# Side-chain substitutions in a minibinder against a DUF4136 domain-containing protein

Target, a DUF4136 domain-containing protein from a Gammaproteobacteria bacterium: MRLLLICSVLLLSSCATKSLTELVQAHPDYDVSQLKTFIWAEPAVQVIGILSGSGESDLTRRAQRLGQTILTNKGYVDAGPHKPDMIASLMIGAITQTSISQHKVDARQGYYDRTVSWTQENEYLRGGVAIILTNPDNGAIMWQGSAIDTLKPNQKTEGQKIGKFGKLVEQMLPASQ

Starting binder, 65 residues: MKKPWKNPGLSEKSFEMFVKNFKKYYEIDKDSKSEKAKRGLKFNLKQYSEIFGMEPEELLELVKQ

The site comprises target strand residues, including Gln25, Gln46, Met91 and Ile132, and loops around His27, Pro43 and Gly139. The binder meets it mainly through helices 2 and 3. All structures and effects described here come from computation, not measurement.

Each candidate carries substitutions in the binder and is compared with the incumbent, the best design up to that point.

## Helix 1 and the nonpolar face of helix 3

Pro8Ser replaces a helix 1 residue that has no stable target contact. With it introduced, predicted affinity holds steady, and the starting design remains the incumbent. Ser8 only grazes target Arg2 and Ile48, probably too lightly to matter.

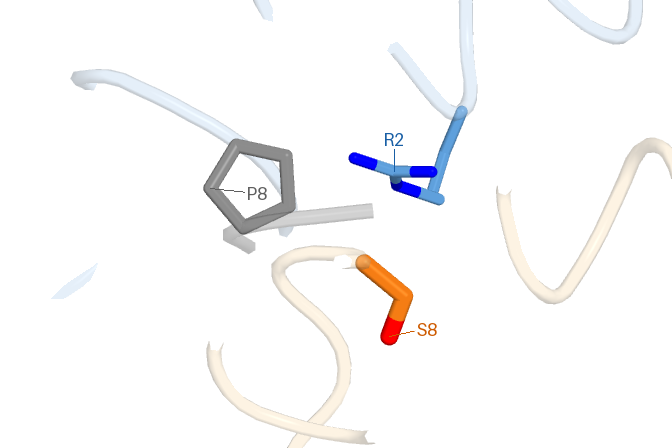
Pro8Ser near target Arg2, with the old side chain gray, the new one orange and target residues blue. These views use one predicted model apiece and draw its polar contacts as dashes; only those that persist from model to model count as bonds in the text.

Ile51Ala shortens a helix 3 side chain that rests against target Met91 and Ile132. The predicted effect on affinity is strongly detrimental. No reliable bound arrangement emerges, and a likely reason is that a lone methyl group cannot cover this hydrophobic patch.

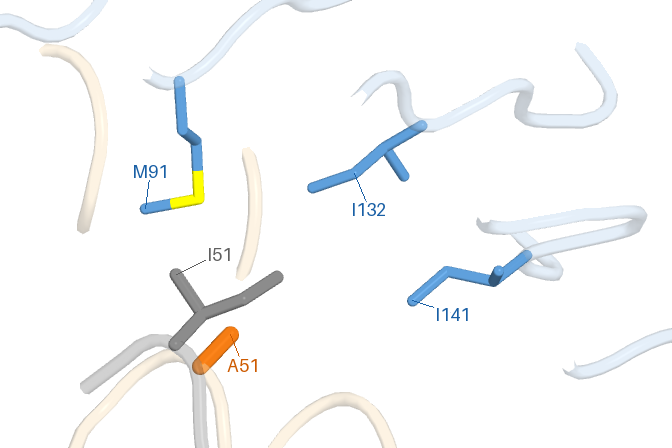
Ile51Ala with target Met91, Ile132 and Ile141.

Phe43Asn exchanges a helix 3 ring that lies along target Gln25, Ala26, His27 and Pro28. The variant is predicted to perform far worse than the incumbent. Its placement on the target is uncertain; presumably a small polar amide cannot replace such a broad nonpolar surface.

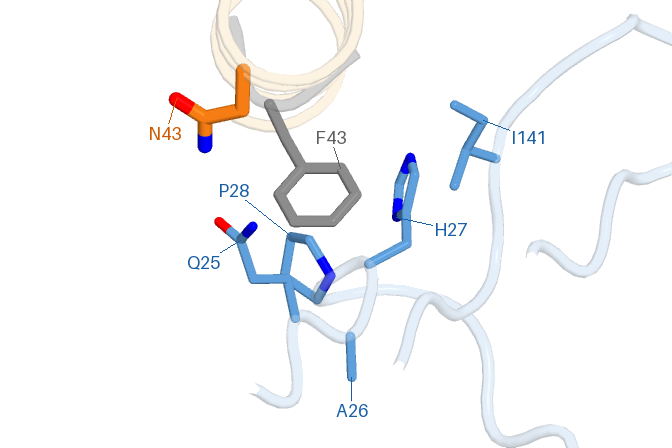
Phe43Asn, superposed on the incumbent's pose, with target Gln25 through Pro28 and Ile141.

## Helix 2 and the target loop around Gly139

Asn21Gln lengthens a side chain that touches target Gly139. Modelled binding is about the same, and the substitution is not retained. Gln21 reaches target Thr134 and hydrogen-bonds to it, while binder Tyr25 takes up contact with Gly139. This appears to be an even exchange.

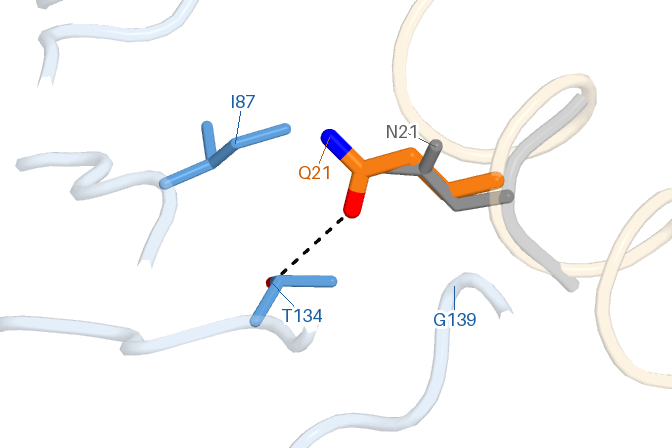
Asn21Gln with target Ile87, Thr134 and Gly139.

Tyr25Phe removes a hydroxyl from a residue that hydrogen-bonds to target His27, lies against Asn138 and Ala140, and shares a backbone hydrogen bond with Asn138. The prediction is that it reduces binding. Phe25 keeps the backbone bond and contacts target Gly139 and Ala140, but the His27 bond and Asn138 packing are gone. A new bond from binder Lys24 to the target Asp137 backbone does not compensate, suggesting that the hydroxyl is a useful anchor.

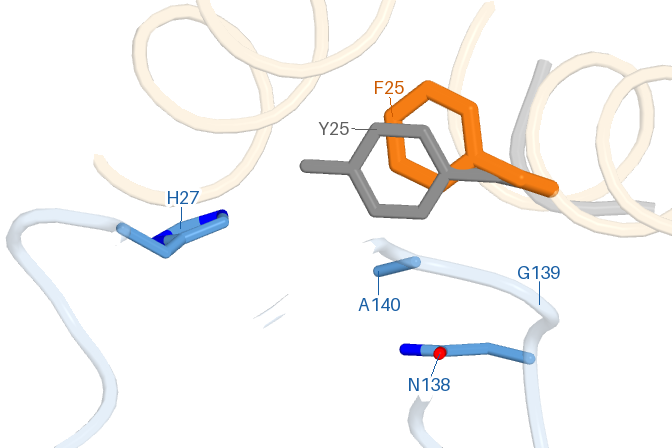
Tyr25Phe with target His27, Asn138, Gly139 and Ala140.

## Around the edges of the interface

Glu50Pro alters a helix 3 residue that only brushes target Gln25. Once it is made, the predicted interaction is severely undermined, with no dependable docking. Proline lacks the amide hydrogen a helix needs, so it may distort the segment carrying binder Gln47 and Ile51.

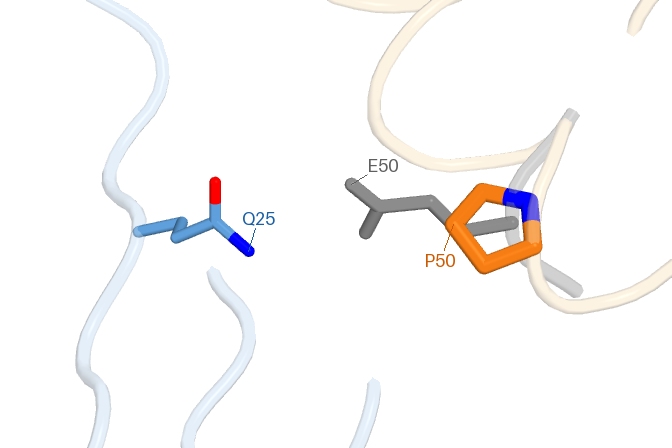
Glu50Pro, superposed on the incumbent's pose, with target Gln25.

Lys36Tyr replaces a helix 3 lysine lying against target Asp29. With it introduced, computed affinity falls sharply, and the complex is no longer confidently placed. A flexible, positive side chain plausibly suits the acidic neighbor better than a bulky, neutral ring.

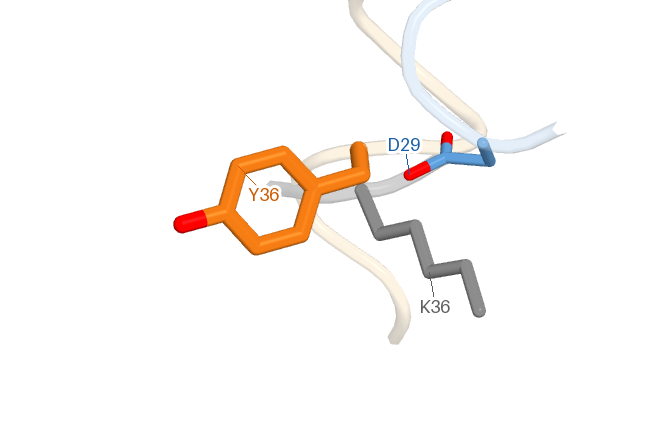
Lys36Tyr, superposed on the incumbent's pose, with target Asp29.

Ser14Gln enlarges a helix 2 residue that hydrogen-bonds to target Gln46. The expected effect on affinity is detrimental. Gln14 still touches Gln46 but bonds to the target Val45 backbone instead, and binder Phe18 loses contact with target Ser89. The longer side chain may overshoot its partner and nudge the helix away.

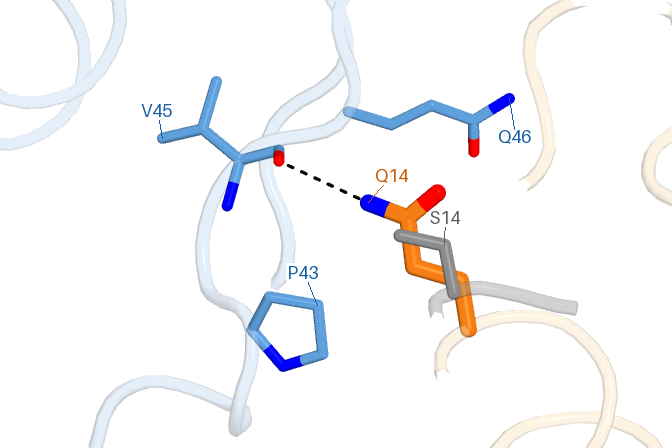
Ser14Gln with target Pro43, Val45 and Gln46.

Asn21Glu + Gly40Ala changes the helix 2 residue touching target Gly139 and a helix 3 glycine that skims target His27. This variant is predicted to perform far worse than the incumbent, and it yields no trustworthy complex. A negative charge near target Asp137 could be unfavorable, as could a methyl group crowding His27, but the two effects cannot be separated.

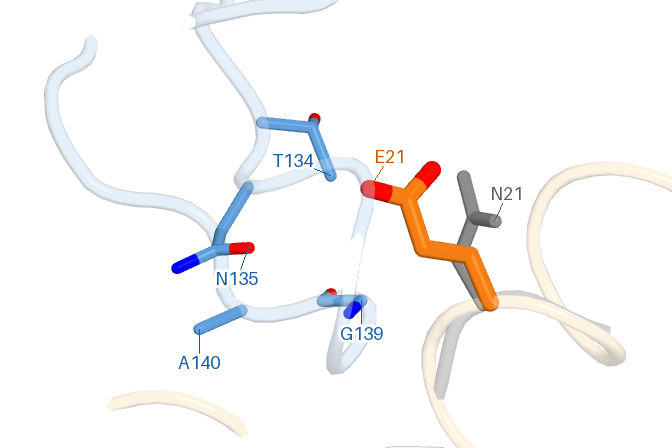
Asn21Glu, superposed on the incumbent's pose, with target Thr134, Asn135, Gly139 and Ala140.

Gly9Lys adds a side chain in a binder loop that lightly touches target Val47, Ile48 and Gly49. Predicted binding is much lower, and the binder has no well-defined position. The loop may need glycine's backbone freedom, or may have no room for lysine.

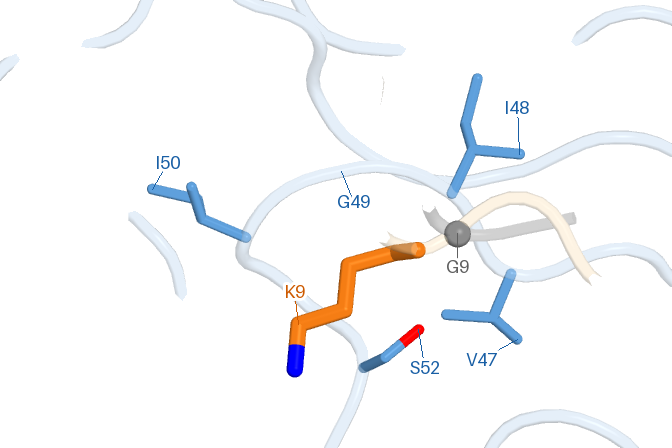
Gly9Lys with target Val47, Ile48, Gly49, Ile50 and Ser52.

## Outer and inner faces of helices 2 and 3

Asp29Asn neutralizes a binder helix 2 residue with no persistent target contact. It is predicted to enhance binding, and this candidate becomes the incumbent. Asn29 also stays clear of the target. Binder Tyr25 gains contact with target Gly139, while binder Lys24 loses its bond to the target Pro136 backbone and binder Asn44 its packing on target Ile141. These shifts do not explain the gain, though reduced repulsion from the acidic residues of the site might.

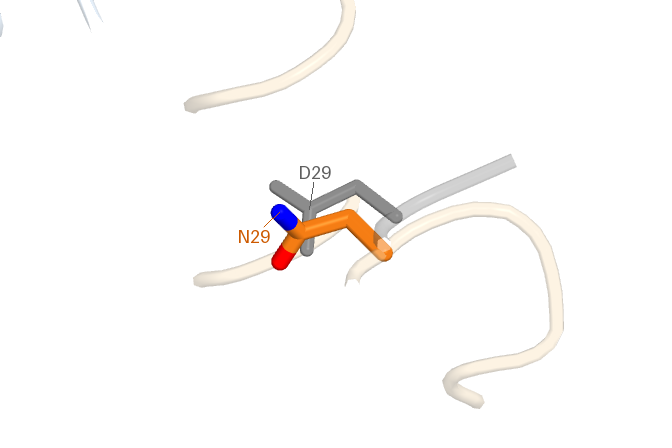
Asp29Asn in the binder, with no target residue close enough to be drawn.

Ser14Thr adds a methyl group to the serine that now both hydrogen-bonds to and lies against target Gln46. Once it is made, the modelled interaction is strengthened, and Thr14 joins Asn29 in the incumbent. Both contacts persist. Unlike glutamine, threonine keeps a hydroxyl at serine's reach, and its methyl may make the fit snugger.

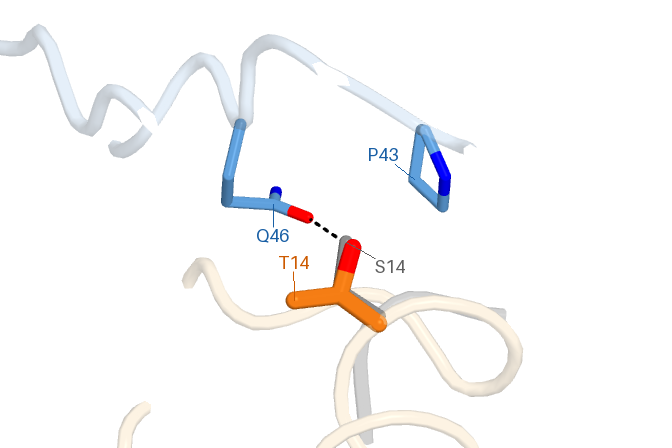
Ser14Thr with target Pro43 and Gln46.

Ser49Ala changes a helix 3 residue that makes no lasting target contact. With it introduced, predicted affinity is essentially unchanged, so Ser49 stays. Ala49 is likewise out of reach. Binder Asn44 regains packing on target Ile141, while the contact of binder Tyr25 with target Gly139 and the bond from binder Lys46 to target Gln25 disappear, apparently at no net cost.

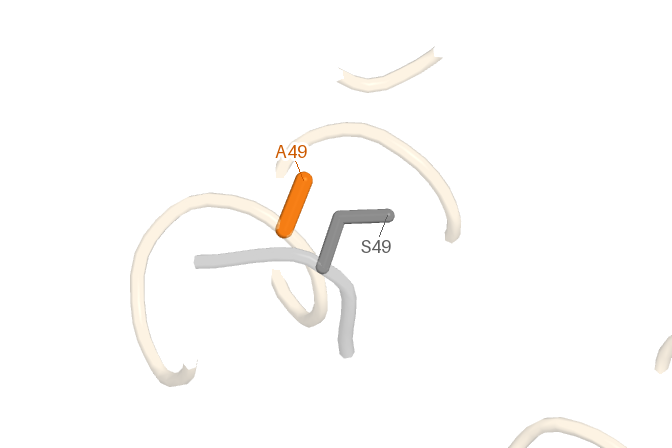
Ser49Ala, with no target residue close enough to be drawn.

Pro8Ser + Ile51Met changes the noncontacting helix 1 proline and the isoleucine that now rests on target Ile132. The computed effect on affinity is beneficial, and both substitutions are carried forward. Ser8 grazes target Ile48, and Met51 lies against target Met91, while binder Lys46 and Gln47 lose their hydrogen bonds to target Gln25. Flexible methionine may fit the hydrophobic patch well while keeping the bulk that alanine lacked. Pro8Ser alone was neutral in the starting design, which points toward Met51, but Ile51Met is not tested separately.

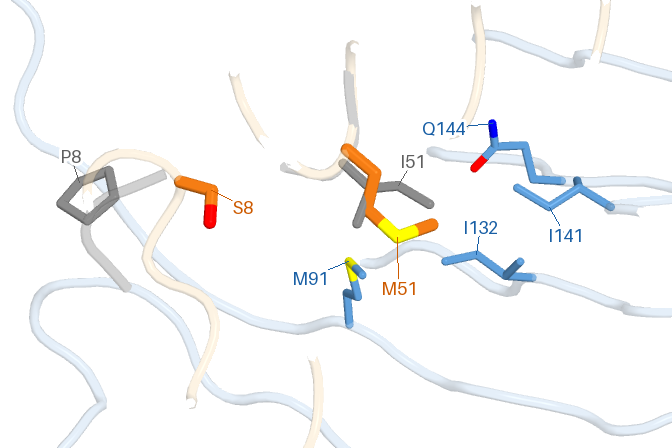
Ile51Met + Pro8Ser with target Met91, Ile132, Ile141 and Gln144.

## Contacts near target Gln46, His27 and Pro43

Leu10Gln makes polar a binder loop residue that sits against target Gln46. The variant is predicted to perform far worse than the incumbent. Gln10 contacts target Met91 instead, which suggests that the loop or the whole binder shifts without leucine's nonpolar packing.

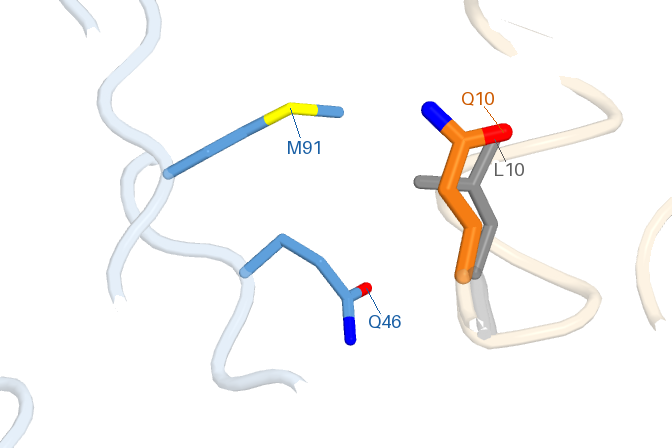
Leu10Gln with target Gln46 and Met91.

Phe43Tyr adds a hydroxyl to the ring spanning target Gln25 through Pro28. Modelled binding is lower. Tyr43 hydrogen-bonds to the backbone of target Ala26 and His27, and binder Asn44 gains a bond to His27, but the ring leaves Gln25. The new bonds may not repay the lost packing and the cost of stripping water from the hydroxyl. Together with Phe43Asn, this suggests a preference for a large, wholly nonpolar side chain.

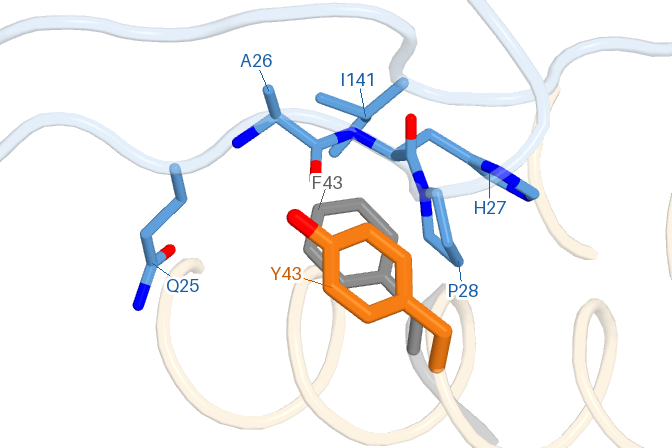
Phe43Tyr with target Gln25 through Pro28 and Ile141.

Asn44Trp replaces a helix 3 residue that touches target Ala140 and hydrogen-bonds to the Ile141 backbone. It is predicted to reduce binding greatly, leaving no credible bound pose. Tryptophan is probably too large for this space and unable to reproduce the amide's bond.

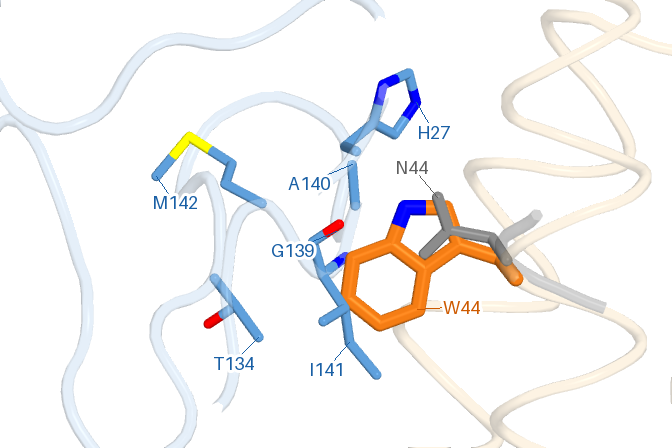
Asn44Trp, superposed on the incumbent's pose, with target His27, Thr134 and Gly139 through Met142.

Lys13Phe + Gly40Thr alters a helix 2 lysine lying against target Pro43 and the glycine beside target His27. Once both are made, the predicted interaction is severely weakened and the docking is unresolved. Phe13 removes a positive charge near target Glu42, and Thr40 adds branched bulk within helix 3. Both candidates that replace Gly40 fare badly, hinting at tight space, but each carries a second substitution.

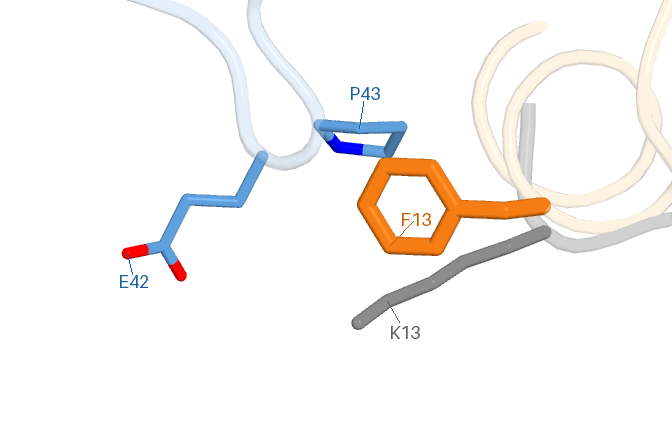
Lys13Phe, superposed on the incumbent's pose, with target Glu42 and Pro43.

## The complete interface

The best design carries Pro8Ser + Ser14Thr + Asp29Asn + Ile51Met. It is predicted to bind far better than the starting design, with a confidently modelled interface.

Final binder: MKKPWKNSGLSEKTFEMFVKNFKKYYEINKDSKSEKAKRGLKFNLKQYSEMFGMEPEELLELVKQ

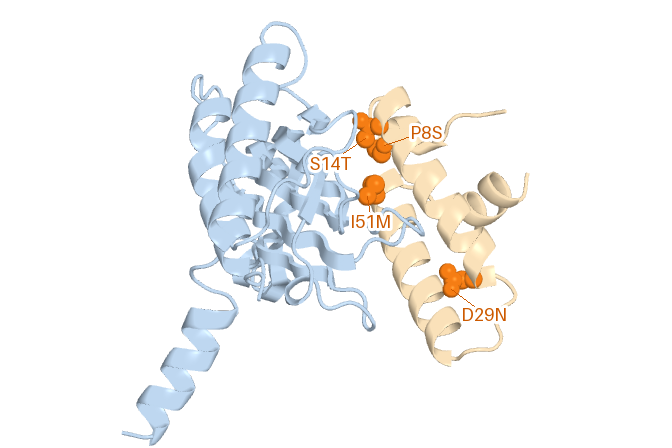
The whole final complex, with the target pale blue, the binder pale orange and side chains that differ from the start as orange spheres.

The predictions favor sizable nonpolar side chains at three binder positions: leucine at 10 against target Gln46, phenylalanine at 43 along target Gln25 through Pro28, and methionine or isoleucine at 51 on the target's Met91 and Ile132 patch. Binder Phe18 also covers that patch, although it is never varied.

They also favor polar groups of the appropriate reach: a short hydroxyl at binder position 14, preferably threonine, for target Gln46; Tyr25 for target His27 and Asn138; and Asn44 for the target Ile141 backbone. Binder Lys36 and the untested Arg39 place positive charge beside target Asp29. At the binder's own position 29, neutral asparagine is preferred to aspartate, while positions 8, 21 and 49 tolerate the serine, glutamine and alanine tried there, respectively.

The predictions argue against shrinking binder position 51, making 10 or 43 more polar, lengthening 14, placing rings at 36 or 44, or putting proline at 50. Gly9 is best kept and, less certainly, so is Gly40. Additional hydrogen bonds alone do not ensure better predicted binding, particularly when existing packing is lost.